Design review of a minibinder against curlin

The target was curlin from a Deltaproteobacteria bacterium.

Target sequence: MMRNLKKMGLMLSAFTSLMFSLVIDVRVDNIPQINDLGLQIQNLCEDIPLVSEEIQVDLMGNMALLYQTGSFNQAEIEQIGIRNIAIIYQEGLNNFASQLQQGNDNLALIAQRGDGNQALQEQVSNGNSAIIIQIGSSNYASQYQGGTGNWRSLIIQEGIGQRAVVYQH

Starting binder: MKKMTLKEALEFYKKNKEERKKRNPVNEDEEFPGFIFSKDEDGEPLYEDGTITRKQADEIQDKLIISLLEEMIKNQ

Backbone model:
Amino acid sequence: MMRNLKKMGLMLSAFTSLMFSLVIDVRVDNIPQINDLGLQIQNLCEDIPLVSEEIQVDLMGNMALLYQTGSFNQAEIEQIGIRNIAIIYQEGLNNFASQLQQGNDNLALIAQRGDGNQALQEQVSNGNSAIIIQIGSSNYASQYQGGTGNWRSLIIQEGIGQRAVVYQH
Amino acid sequence: MKKMTLKEALEFYKKNKEERKKRNPVNEDEEFPGFIFSKDEDGEPLYEDGTITRKQADEIQDKLIISLLEEMIKNQ
Repeated sequence: MMRNLKKMGLMLSAFTSLMFSLVIDVRVDNIPQINDLGLQIQNLCEDIPLVSEEIQVDLMGNMALLYQTGSFNQAEIEQIGIRNIAIIYQEGLNNFASQLQQGNDNLALIAQRGDGNQALQEQVSNGNSAIIIQIGSSNYASQYQGGTGNWRSLIIQEGIGQRAVVYQH
Repeated sequence: MKKMTLKEALEFYKKNKEERKKRNPVNEDEEFPGFIFSKDEDGEPLYEDGTITRKQADEIQDKLIISLLEEMIKNQ
């Protein structure tokens, strides 16, 4: 059971909305800002091979996009319901990504660059959004969204051996 | 099951985004967990956790996905 990062969130809650606002408005070089997330995505996307491997829409309106480059990357996408969107981008070695969507109008994004990163997303209600970005090595992230739905969860890990688990029900 | 081009996927996402807003409740100020782990200029671990609003999360979501798709299209 992966519940240890709630402890960190509780101890560091002083980095609330005010800290995010300050980071967005004034900080450029020392802490990633929300505006800099686009730059991280552009860096992840530089020199992407032009081959679109797996982009499909089923009759229920679910869309799945899987893009892999490098070696020994593994991805699983399972969509049950309607109008779900699942996107996995993997670059590097031995990365693992798994998305399970069981409900309607869910959105799941996993983007991994590096070695041995592991990301898991499970959405079992409606209207949820889950985003995991991992840059580096041996990072672990897991998101569960059940209960009443309409949850949001964002995990960005840049480094080595970072773990984050979010459970929303 | 229908295969899509990248341009079709981008347009599908944009349409889905607008339709999702109509179908689901919107409390833009509701807060959710956000975890960002990064490094400072000296390479030392720098992390923060806290909350983000639904509006912030949706804006980040849209920016990330649209930027990813546009960059993939550009590199075709």

All structures were modeled, and every effect on binding is a computed estimate with no experimental test behind it.

Design 1. R54Q, S67G and N75E ranked level with the reference (the best design so far, here the starting binder) and were not kept. In a shifted pose, binder positions 54 and 75 lost hydrogen bonds to the backbone of target Asn150 and Cys45, and Gly67 lost a faint contact. Removing the positive charge beside target Arg152 may have compensated.

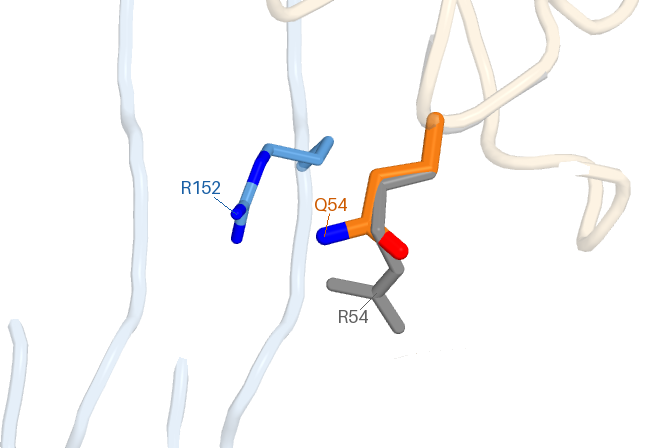
R54Q beside target Arg152, with the old side chain gray, the new one orange and the target blue. Throughout, dashed lines are the polar contacts of just the one model drawn; only those that persist from model to model count as bonds in the text.

Design 2. E41P was predicted to leave binding about unchanged and was set aside. Neither residue held a steady target contact from this binder loop. The pose moved and binder Ser38 and Asp40 gained backbone hydrogen bonds with target Glu158, to no net benefit.

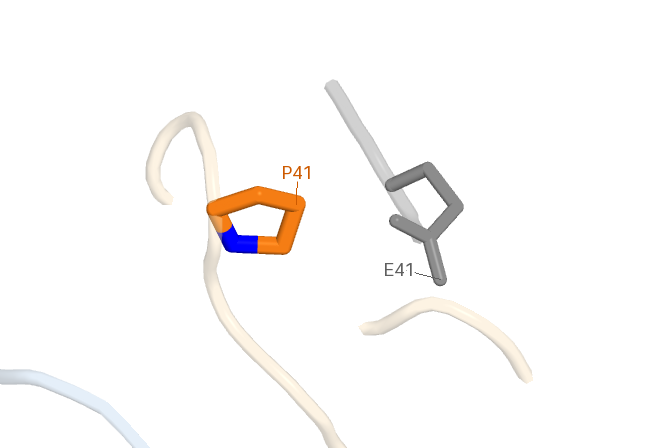
E41P, with no target residue near enough to draw.

Design 3. F35W scored on a par with the reference, which stayed. Like phenylalanine, the binder's tryptophan touched target Val166 and formed backbone hydrogen bonds with Leu154 and Ile156, so the larger ring apparently added little.

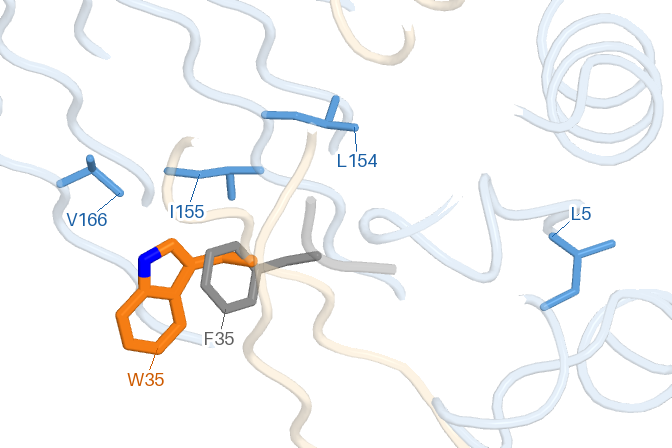
F35W with target Leu5, Leu154, Ile155 and Val166.

Design 4. M4Y, F12I and I36A ranked far worse and were discarded. Binder Tyr4 kept its backbone bond to target Ile55 but lost nonpolar contact with Ile55 and Met63. In helix 1, Phe12 had covered target Val57, Met63 and Ile85, whereas isoleucine reached only Met63. Binder Ala36 lost a marginal contact. Poorer coverage of this hydrophobic patch was a likely cause, though no single edit could be blamed.

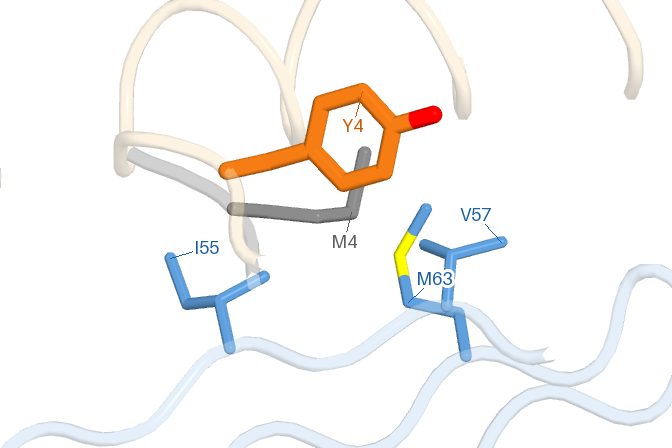
M4Y with target Ile55, Val57 and Met63.

Design 5. Y13E, I36L and D49S were expected to hurt binding greatly and were dropped. Binder Tyr13 had rested against target Ile85 and Leu107, which glutamate only grazed. Binder Leu36 gained contact with target Ile156, while position 49 stayed out of contact. Replacing a ring with a charge beside nonpolar residues plausibly outweighed that gain.

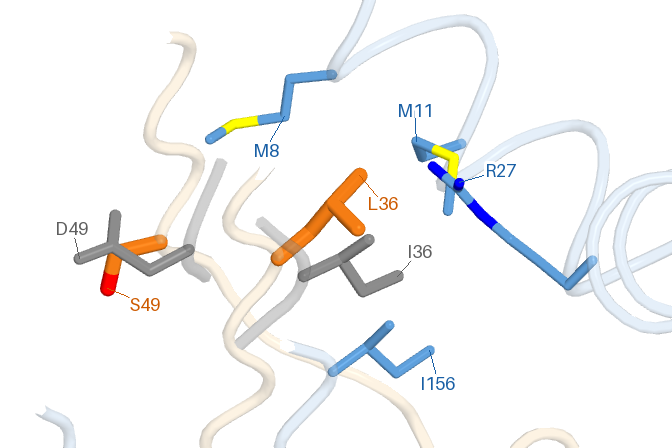
I36L and D49S with target Met8, Met11, Arg27 and Ile156.

Design 6. T51E, S67P and Q76K scored far below the reference and were rejected. The complex could not be modeled reliably, leaving no new contacts to interpret. Of the original binder residues, only Ser67 had even brushed the target, at Ile41. Proline may have disrupted helix 2 there, but it was not tested alone.

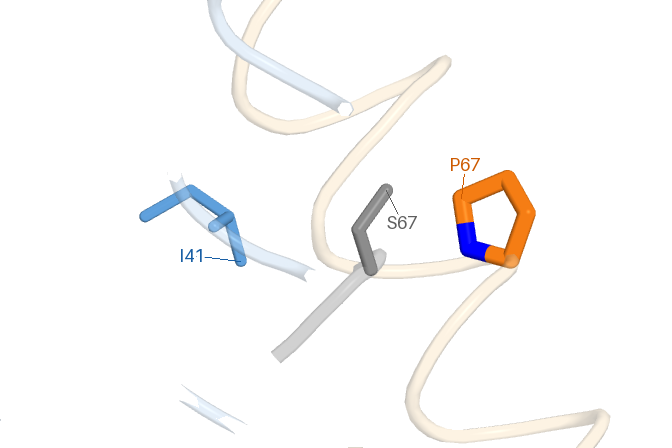
S67P overlaid on the earlier pose, near target Ile41.

Design 7. S38Y ranked neither better nor worse and was not adopted. Serine in the binder's strand had just reached target Glu158, and tyrosine found no lasting partner.

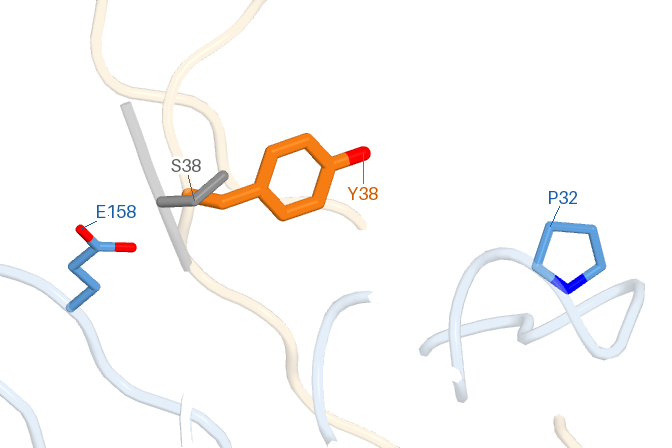
S38Y with target Pro32 and Glu158.

Design 8. M1L, M4F and P33S were roughly equivalent to the reference by the score and were left behind. Binder Phe4 preserved the backbone bond to target Ile55 and nonpolar contact with Ile55 and Val57, but not Met63. Binder Leu1 added contact with target Asp58, and Ser33 gained target Asp25 and Gln168. These gains and losses may have canceled.

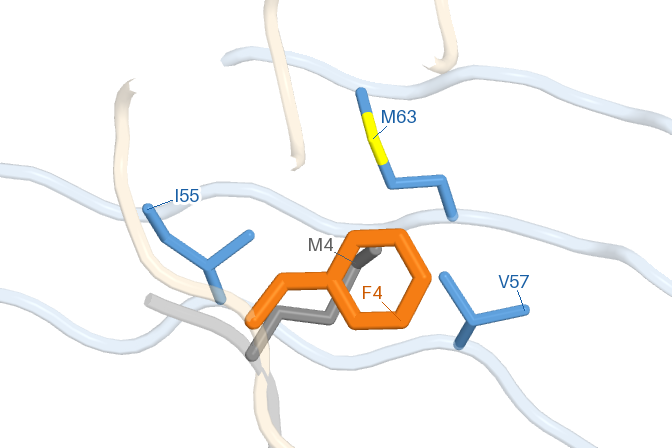
M4F with target Ile55, Val57 and Met63.

Design 9. F12E was predicted to impair binding and was not retained. The binder's glutamate lost target Val57 and Ile85 and scarcely met Met63. As the pose shifted, binder Met4 also lost Met63 and its backbone bond to Ile55. This lone edit suggested that the ring both covered the hydrophobic patch and steadied the binder's N-terminal segment.

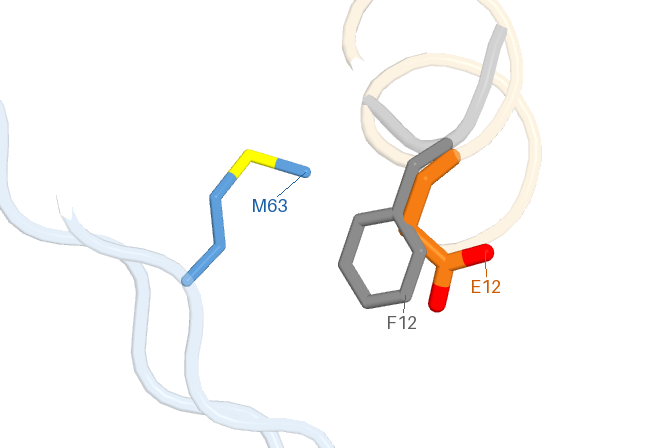
F12E beside target Met63.

Design 10. M1Q, R23W and D58W ranked worse, so the reference stood. Binder Gln1 gained a hydrogen bond to target Gln56. However, the tryptophans removed two salt bridges, from binder Arg23 to target Asp105 and from binder Asp58 to target Arg152. Those charge pairs probably mattered more than the new bond.

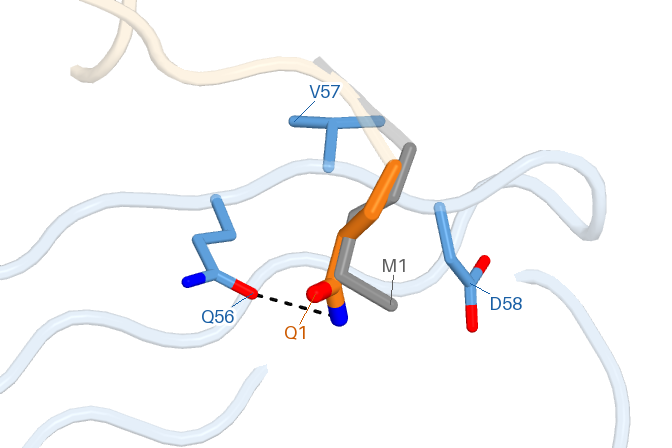
M1Q with target Gln56, Val57 and Asp58.

Design 11. G50D scored above the reference and replaced it. Glycine in this binder loop had no steady contact, and aspartate only lightly touched target Asn4. The pose shifted, bringing binder Phe35 against target Arg152 and Ser153 while binder Gln61 left target Leu107. The benefit may have come from this rearrangement, since the direct contact explained little.

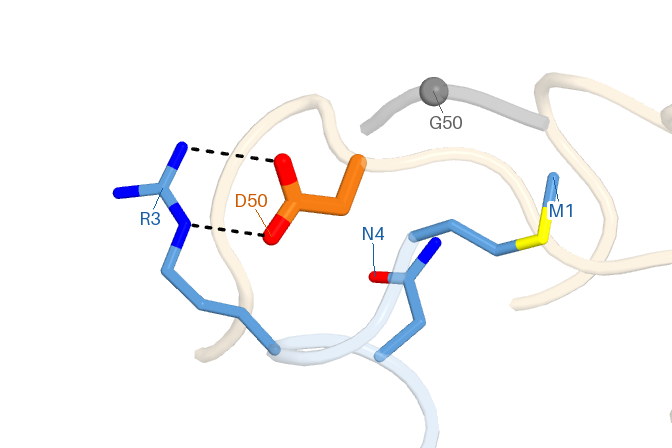
G50D with target Met1, Arg3 and Asn4.

Design 12. I36T, Q56R and N75I were inferior to the new reference by the score and were dropped. Binder Thr36 exchanged nonpolar contact with target Leu154 for a backbone bond to it and contact with Val166, while binder Phe35 and Phe37 each lost a backbone pairing. Binder positions 56 and 75 let go of target Leu5 and Val23. Altered strand pairing or these lost contacts could have accounted for the decline.

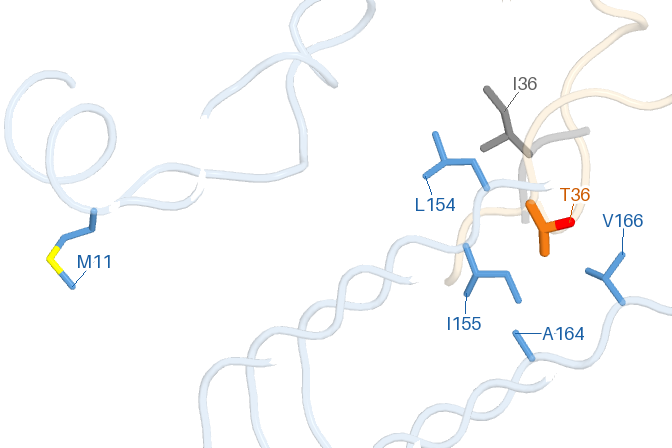
I36T with target Met11, Leu154, Ile155, Ala164 and Val166.

Design 13. T53E, D58Y and E71M were predicted to impair binding severely and were discarded. Binder Tyr58 hydrogen-bonded to target Arg152 but could not reproduce the salt bridge. Binder Met71 lost target Phe20, Glu53 stayed peripheral, and backbone pairing with target Leu154 slipped to other binder residues. As in design 10, the setback fitted a need for an acid at position 58 without isolating it.

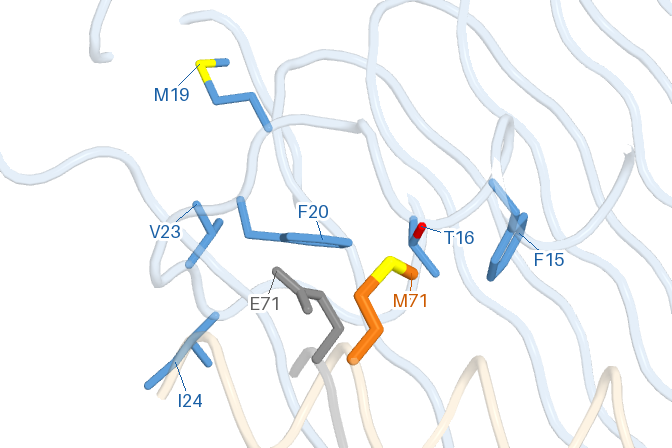
E71M with target Phe15, Thr16, Met19, Phe20, Val23 and Ile24.

Design 14. N24L, F32L and L64I ranked better and, added to G50D, became the reference. Binder Leu24 lay against target Asp105 without asparagine's hydrogen bond, and Leu32 kept target Arg152 but lost Trp151. In helix 2, Ile64 retained target Leu12, Ile131, Ile133 and Leu154 while losing Phe15. The edited residues thus mostly shed contacts. The gain may have arisen elsewhere, as binder Lys39 formed a backbone bond with target Ile156 and binder Met72 reached target Leu65.

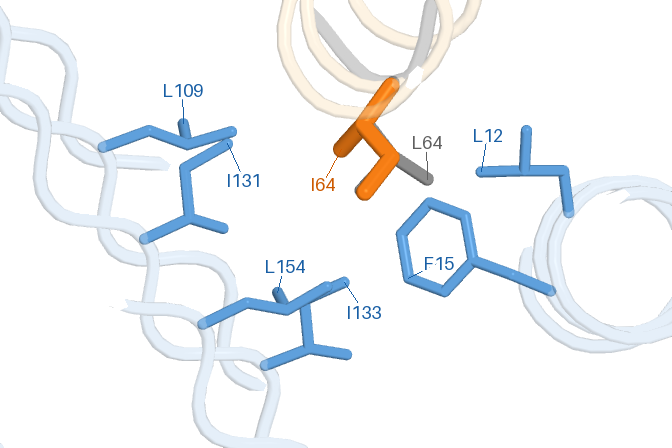
L64I with target Leu12, Phe15, Leu109, Ile131, Ile133 and Leu154.

Design 15. K3F, F35M and S67T scored below that reference and were not kept. Binder Phe35 had lain along target Arg152, Ser153 and Leu154, with a backbone bond to Leu154; methionine kept only a trace of contact. Binder Phe3 gained target Glu54 and Gln56, and Thr67 gained target Gly38 and Ile41. These additions apparently did not offset the losses in the shifted pose.

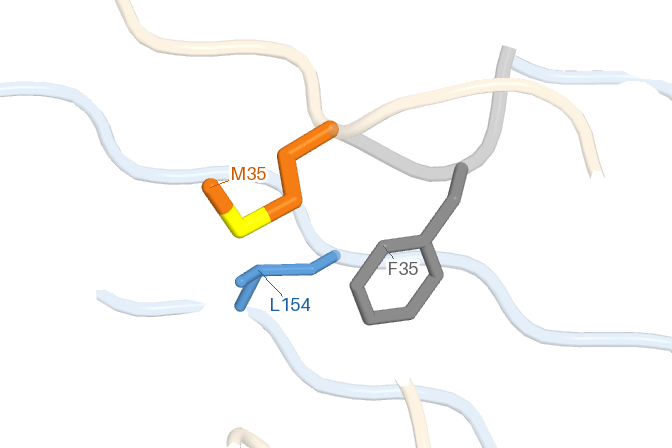
F35M beside target Leu154.

Design 16. F12N, F35W and L68W were expected to hurt binding badly and were rejected. Binder Asn12 largely abandoned the hydrophobic patch, and Trp35 and Phe37 lost backbone bonds to the target's strand. Binder Trp68 kept target Tyr89 and traded Leu109 for Ile41, Cys45 and Ile87. F35W alone had been neutral in the starting binder, making the loss of Phe12 a stronger suspect, though the bulk of Trp68 may have contributed.

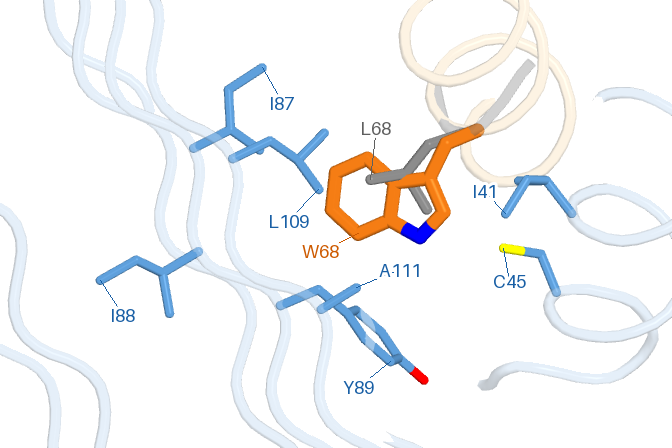
L68W with target Ile41, Cys45, Ile87, Tyr89 and Leu109.

Design 14 was the best overall, carrying N24L, F32L, G50D and L64I. It ranked far better than the starting binder, with a confidently predicted interface.

Final binder: MKKMTLKEALEFYKKNKEERKKRLPVNEDEELPGFIFSKDEDGEPLYEDDTITRKQADEIQDKIIISLLEEMIKNQ

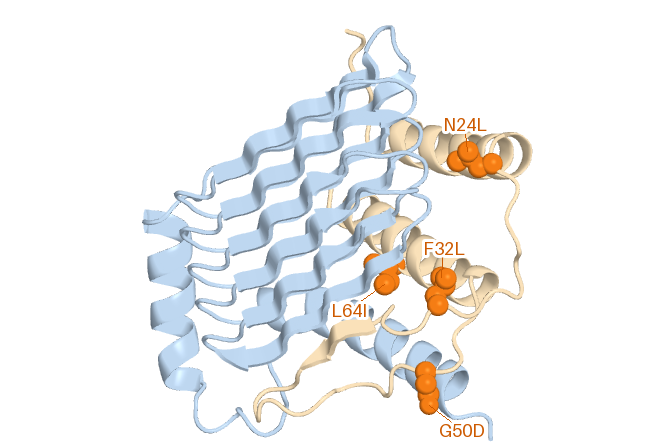
The final complex, with the target pale blue, the binder pale orange and the changed side chains as orange spheres.

The predictions favored covering the target's hydrophobic strands with nonpolar side chains. The clearest case was binder Phe12 over target Val57, Met63 and Ile85, since every design that replaced it ranked worse. Nearby, they favored methionine or phenylalanine at binder position 4 against target Ile55 and, less certainly, Tyr13 against target Leu107. In the final model, binder Ile64, Ile65 and Leu68 covered the surface around target Tyr89, Leu109, Ile131 and Ile133.

The favored designs also paired the backbone of binder residues 35 to 41 with target Leu154, Ile156 and Glu158, with an aromatic residue at position 35. They kept salt bridges from binder Arg23 to target Asp105 and from binder Asp58 to target Arg152. Aspartate at binder position 50, which finally hydrogen-bonded to target Asn4, was the only edit predicted to help on its own.

The predictions argued against smaller or polar residues at binder position 12. More tentatively, because these edits came in groups, they disfavored an acid at position 13, aromatic replacements for the salt-bridging residues, proline within helix 2 and changes that loosened the strand pairing.